Designing a minibinder against a Saprospiraceae HPt domain

This site asks a binder to cover greasy and charged surface at once. On the target, an HPt domain-containing protein from Saprospiraceae, exposed leucines, isoleucines and aromatic rings lie among acidic and basic side chains. The problem is to bury the former while giving the latter suitable partners. All structures and outcomes here are computed, not measured.

Target sequence: MEPSIDLTYIRRMAYMDDLLMVELLQNWVFDVNERIIFMEQAIQNNKSHHFFKIIHEIKTSFLIIGSGHGLKYCEFLMLNLSNGETLTHQDILKLKDIYTEIVQTIAIQKLNLKLI

Starting binder, 65 residues: MKDPKDFSIQEIIKSGSGGSDNAEKFLNGEISPEELMERFMKEKGLENVEELKEYLKKRREERKQ

Predicted structure:
Amino acid sequence: MEPSIDLTYIRRMAYMDDLLMVELLQNWVFDVNERIIFMEQAIQNNKSHHFFKIIHEIKTSFLIIGSGHGLKYCEFLMLNLSNGETLTHQDILKLKDIYTEIVQTIAIQKLNLKLI
Amino acid sequence: MKDPKDFSIQEIIKSGSGGSDNAEKFLNGEISPEELMERFMKEKGLENVEELKEYLKKRREERKQ
């Protein structure tokens, strides 16, 4: 059974310190949420000129958290943008679904860390 | 409409001259996670883990506002 995320890199970034791990995970959640909100607002306002940059930043966040699914989806969106396509509301909803699943997994991991 | 702000994860990814490619570099073995964090701490003037924790806490508190 393949896990949806891989925390090996973040745990090493935290120097195997559980409190740092919690801080980094919370920061990860906020960084990505800010970008999703930005894109939702940009679609709503018909302002799309930053999408490629923002998706690339989210891709790097998916790399850090070890989400292969999120990484591949961002690559798909970036390819479409390079071909002159635009993002739709449905594209952002799928991205949000991937993110939400990861947030649920992170919440479980944070509880386990606090019990130590 | 303002561009999204960088919090600690994006700041760490973007540290040094590597920009957005640092995450891919450490996944393929070019930069270790420890080296990435060391670059970040050096850039921010953080000398130890306690200062790093305080920086991350401060960034978290800034988000609440």

The binder has an N-terminal loop followed by four helices. Each round mutates the current lead, initially this starting design, and is compared with it. Mutations are always in the binder, and target residues are labelled as such.

1. D3E is predicted to be neutral. In the N-terminal loop, D3 only grazes target F38, H50 and K53. The longer glutamate rests against target H50 and forms a salt bridge with target K53, but an exposed ion pair probably gains little over hydration. D3 stays.

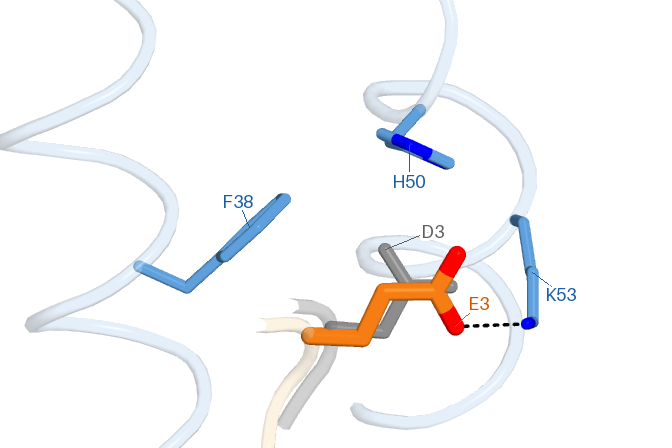
D3E beside target F38, H50 and K53, with the old side chain in gray, the new one in orange and target residues in blue. These views use one predicted model apiece and draw its polar contacts as dashes; the description keeps to bonds found in a majority of the models.

2. M1Y+S8Y+I9L is disfavored by the calculation. In the loop, Y1 keeps target F38 and Q41 but trades A42 for K47. On helix 1, Y8 hydrogen bonds to target E23 where serine bonded to target N27. L9 keeps target W28 but loses isoleucine's backbone hydrogen bond to target D31, as does the neighboring binder Q10. A disturbed fit around target D31 may be the cost, and the set is dropped.

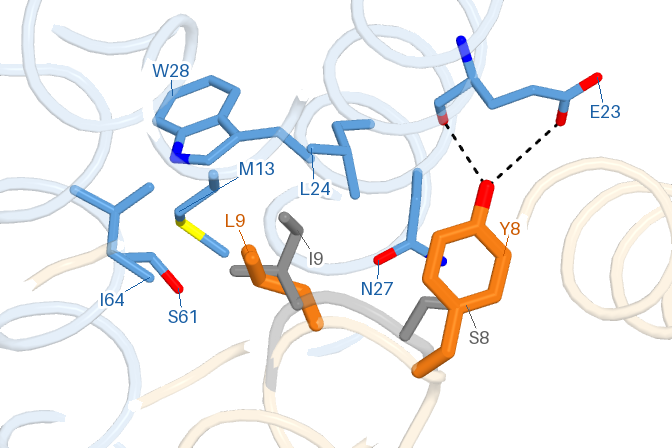
S8Y and I9L near target E23, L24, N27, W28 and I64.

3. L52V+K53F+L56Y is predicted to be severely damaging. The variant cannot be placed reliably on the target, so only the old contacts offer clues. On helix 4, L52 and K53 cover target L20, K53 pairs with target D17, and L56 lies against target E23 and L24. Removing that charge pair while fitting in two aromatic rings plausibly spoils the fit. The lead is unchanged.

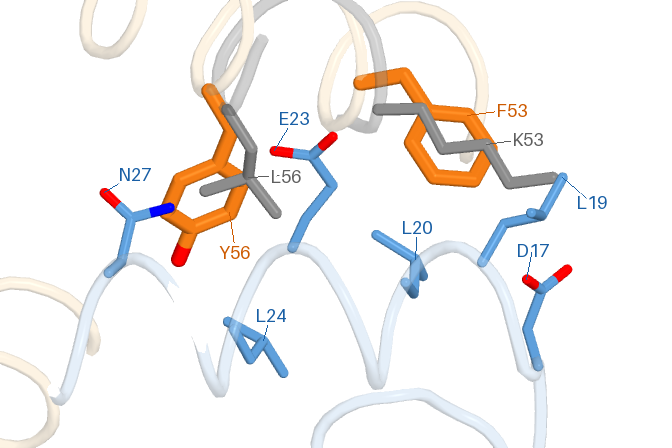
K53F and L56Y overlaid on the earlier pose, near target D17, L20, E23 and L24.

4. S20F+F26N+L52P is far less likely to bind, by the model, and is discarded. No dependable pose emerges. On helix 2, phenylalanine cannot make S20's hydrogen bond to target H56, and asparagine is a poor substitute for F26 against target Y9 and I64. Proline at 52 may also distort helix 4. Any of these could be responsible.

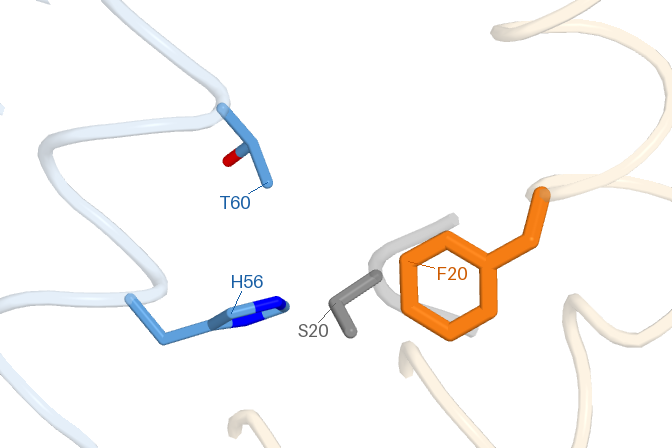
S20F overlaid on the earlier pose, near target H56 and T60.

5. K5P+M37E+K53A is predicted to diminish binding sharply. The complex is again too uncertain to read. Proline constrains the loop where K5's backbone bonds to target R35, glutamate puts charge where helix 3's M37 meets target M13 and Y15, and alanine cannot pair with target D17. Each is a plausible liability, and none is kept.

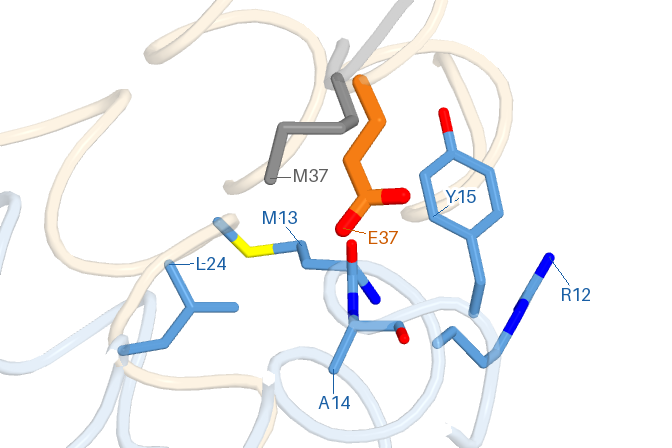
M37E overlaid on the earlier pose, near target R12, M13 and Y15.

6. M1L+A23V+L52I is predicted to be tolerated, with no real gain. L1 covers target F38, Q41 and A42 as methionine did, and I52 still meets target L20. On helix 2, V23 largely loses alanine's contact with target T60, L63 and I64. Contacts elsewhere come and go, perhaps cancelling out, and the lead stands.

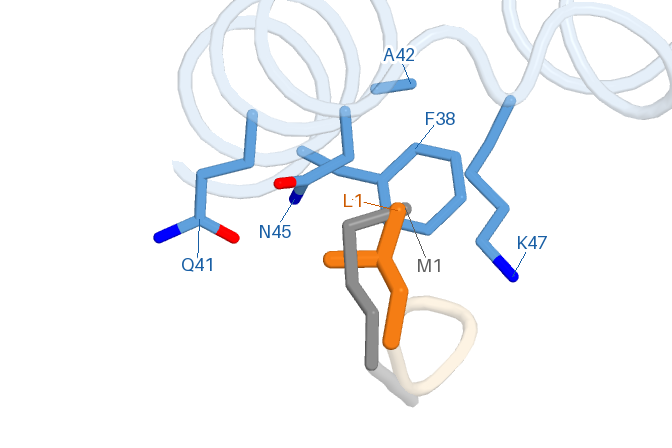
M1L beside target F38, Q41 and A42.

7. Q10E+M37L+R60K is strongly disfavored by the calculation and is set aside. There is no trustworthy pose to inspect. In the lead, Q10 on helix 1 hydrogen bonds to target T60, S61 and the backbone of E57. Glutamate loses the amide donor and brings negative charge close to target D31, which makes it a suspect. However, the changes at M37 and at R60, the helix 4 partner of target E23, are not tested separately.

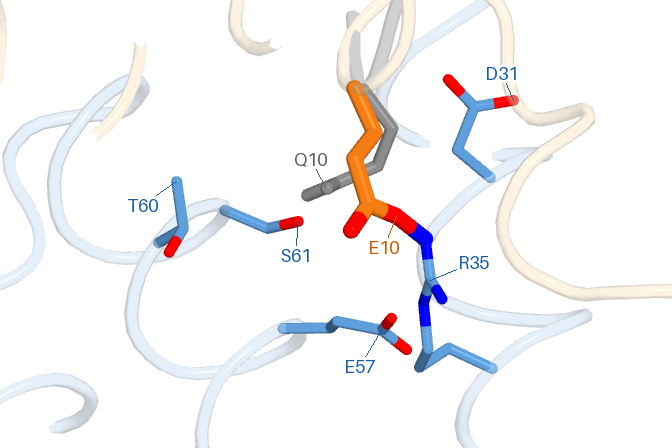
Q10E among target D31, R35, E57, T60 and S61.

8. E38D is predicted to leave binding about the same. Glutamate on helix 3 only brushes target Y15, whereas the shorter aspartate hydrogen bonds to it. A bond at the rim of the interface is apparently worth little, so E38 remains.

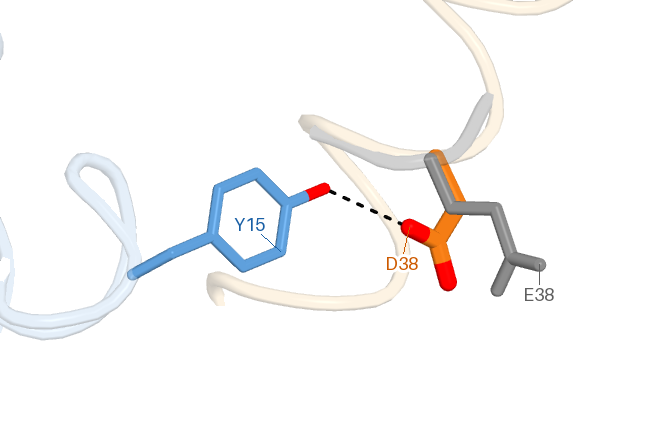
E38D next to target Y15.

9. D6N is predicted to be beneficial. In the loop, D6 forms a salt bridge with target R35 but also sits near the like charge of target E57. Asparagine keeps a hydrogen bond to target R35 without that repulsion, which likely outweighs losing the ion pair. Binder F26 and L27 also gain contacts along helix 2. This variant becomes the current lead.

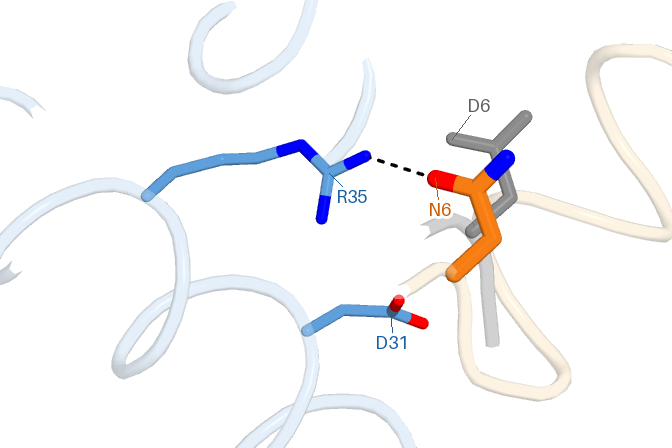
D6N near target D31 and R35.

10. L52M is predicted to be deleterious. In the current lead, L52 touches both target Y15 and L20, while methionine keeps only L20. Some contacts of the binder's loop and helix 1 also slip. Branched leucine probably fills this spot better than a flexible, unbranched chain, and it is retained.

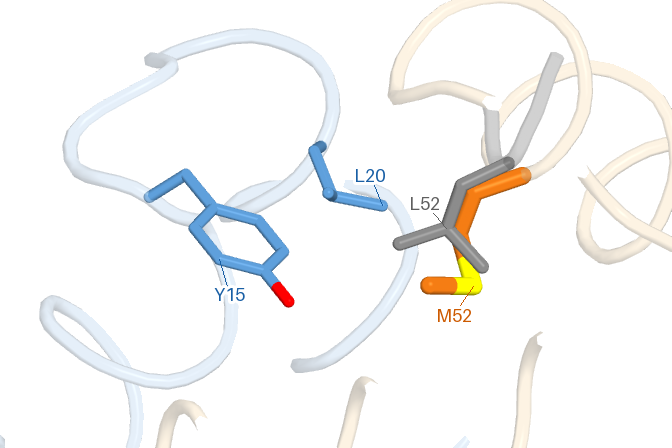
L52M near target Y15 and L20.

11. I13L+E24D+K53R is predicted to boost binding. The contacts hardly change: L13 on helix 1 still covers target T60 and I64, D24 on helix 2 keeps the hydrogen bond to target H56, and R53 still pairs with target D17 while lying on L19 and L20. Binder Q10 even loses its bond to target T60. The contacts do not explain the gain, but all three mutations go forward.

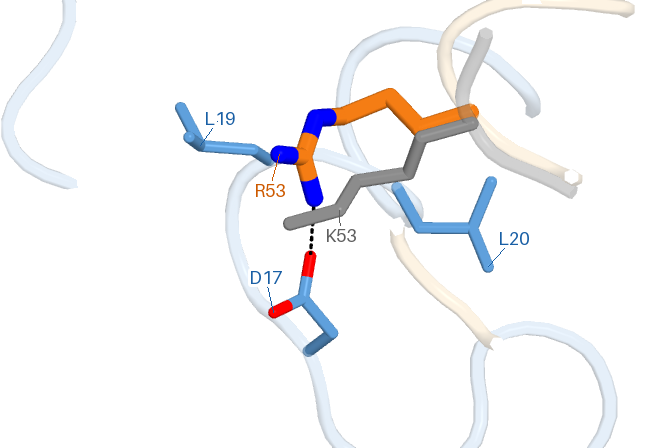
K53R beside target D17, L19 and L20.

12. L13I+D24E+E34Q is less likely to bind, by the model. The two reversions keep their partners, target T60 and I64 for position 13 and target H56 for position 24. On helix 3, Q34 gives up glutamate's salt bridge to target R12 and scarcely reaches it. That loss is conspicuous, but this combination cannot establish it as the cause. The lead holds.

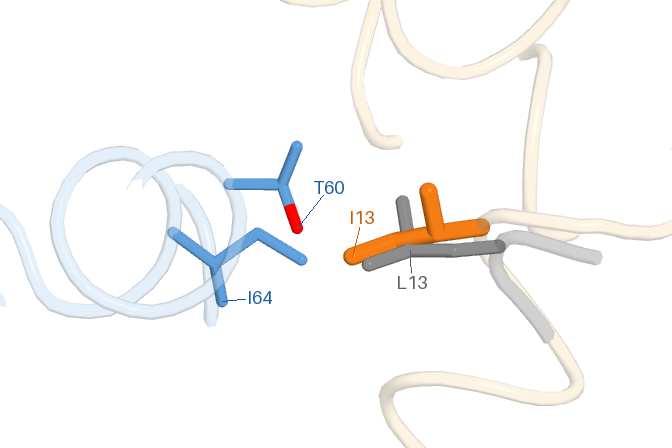
L13I against target T60 and I64.

13. L13I+F26L+E34Q is predicted to be advantageous. L26 leaves target Y9 and settles on target T60, L63 and I64, beside I13. Q34 rests against target R12 without a salt bridge. Since L13I+E34Q also appears in round 12, the difference lies in gaining L26, keeping D24, or both, and the bridge to target R12 looks dispensable. This is the new lead.

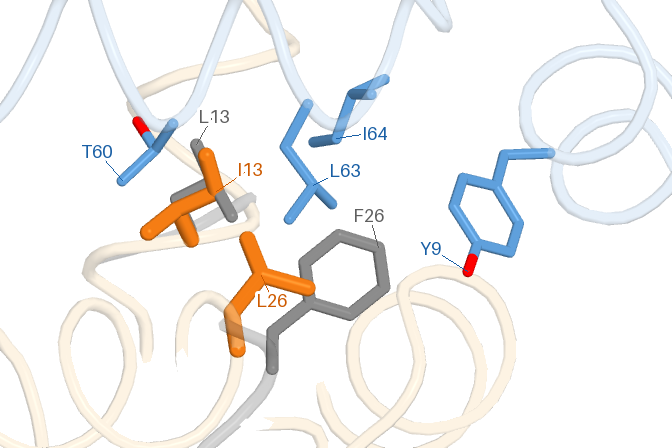
F26L and L13I near target Y9, T60, L63 and I64.

14. L26M+E38I+V49L is predicted to be highly deleterious. M26 reaches target Y9 and keeps I64 but leaves T60 and L63. I38 stays marginal to target Y15, and L49 on helix 4 trades target D17 for L20. Binder D24 and L27 both lose target H56, suggesting that helix 2 is seated less well, though no single mutation can be blamed. The set is dropped.

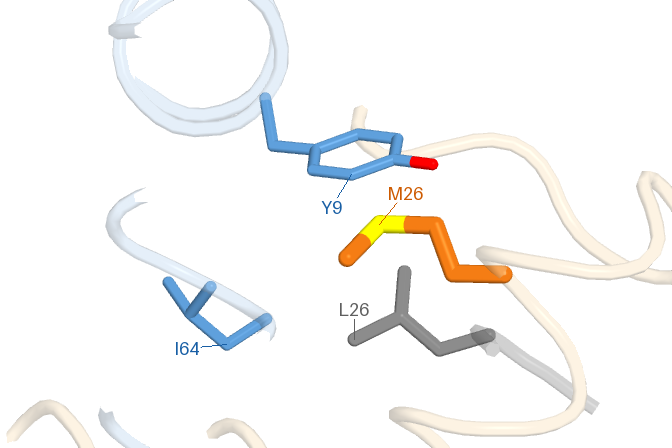
L26M near target Y9 and I64, with the old binder overlaid on the new pose.

15. K14H is predicted to diminish binding greatly. From helix 1, K14 lies along target E57 and forms a salt bridge with it, despite the nearby positive target R35. Histidine, shorter and mostly uncharged, hardly reaches that glutamate, and the binder's loop loses contacts with target E34. As a lone mutation, this is good evidence that lysine's reach and charge matter. K14 stays.

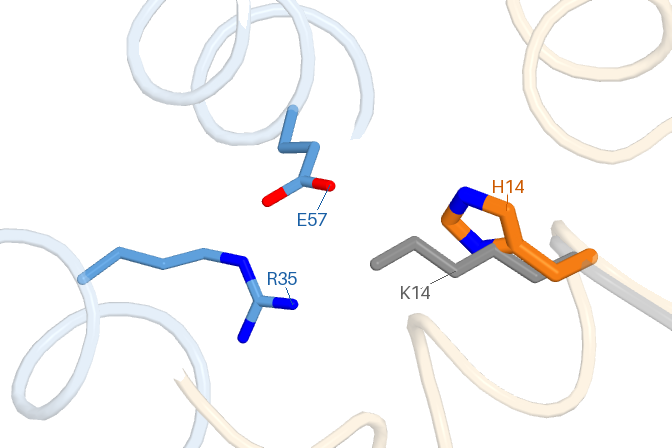
K14H near target R35 and E57.

16. K5H+S8T+L27N is far less likely to bind, by the model. H5 loses K5's backbone bonds to target E34 and R35, while T8 keeps a hydrogen bond to target N27. On helix 2, leucine spanned target H56, K59, T60 and L63, but the polar asparagine retains only L63. Both the loop and helix 2 seem to loosen, and nothing is carried forward.

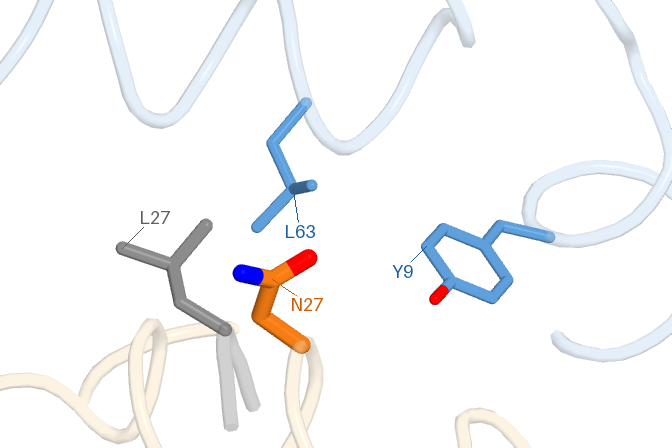
L27N near target Y9 and L63, with the old binder overlaid on the new pose.

17. I13W+M41Q+L56M is heavily disfavored by the calculation. W13 adds target L63 to its contacts, Q41 on helix 3 gains a hydrogen bond to target Y15, and M56 sits closer to target E23 and L24. Yet binder L26 loses target I64, and binder D24 and L27 lose target H56. The bulky tryptophan may crowd helix 2, although it is not tested alone. The lead is unchanged.

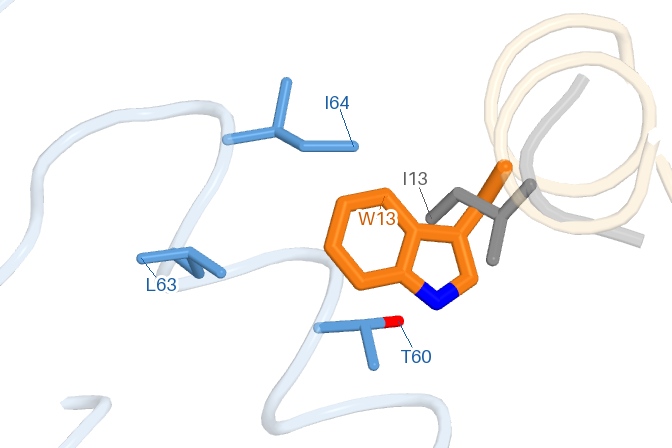
I13W against target T60, L63 and I64.

The best design is the round 13 lead, which carries D6N+E24D+F26L+E34Q+K53R. Its modelled interface is confident, and it is predicted to bind far better than the start.

Final binder: MKDPKNFSIQEIIKSGSGGSDNADKLLNGEISPQELMERFMKEKGLENVEELREYLKKRREERKQ

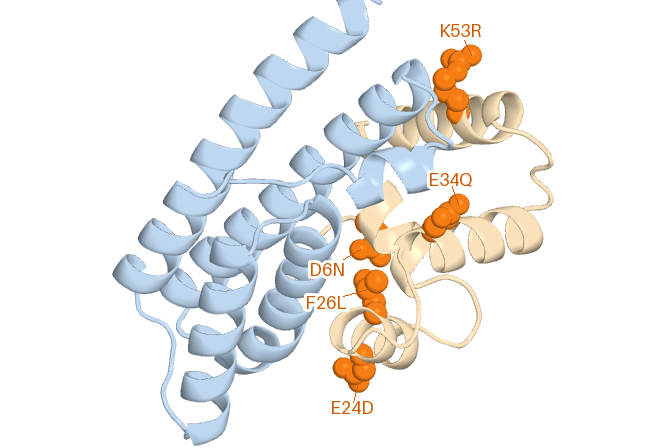
The final complex, with the target in pale blue, the binder in pale orange and side chains that differ from the start as orange spheres.

So what does this target want? At the charged patch around target D31, R35 and E57, the single mutations are clearest: the predictions favor neutral asparagine over aspartate at binder position 6, and lysine over histidine at 14. The best design also keeps Q10 as a hydrogen bonding hub, with the backbone of binder residues 5 to 10 anchored along target N27, D31, E34 and R35.

Over target T60, L63 and I64, the predictions favor medium aliphatic side chains, namely binder I13, L26 and L27, with D24 bonding to target H56. Around target Y15 and L20, they favor leucine over methionine at 52, alongside binder M37 and M41. Binder R53 sits on target L19 and L20 near the acidic D17, and R60 pairs with target E23. Most of these preferences come from combined mutations and are less certain.

The predictions argue against extra acid near target E57, polar residues on the greasy patches, and bulky rings or proline in the contact helices. Extra polar contacts at the rim, as at binder positions 3 and 38, bring no predicted gain.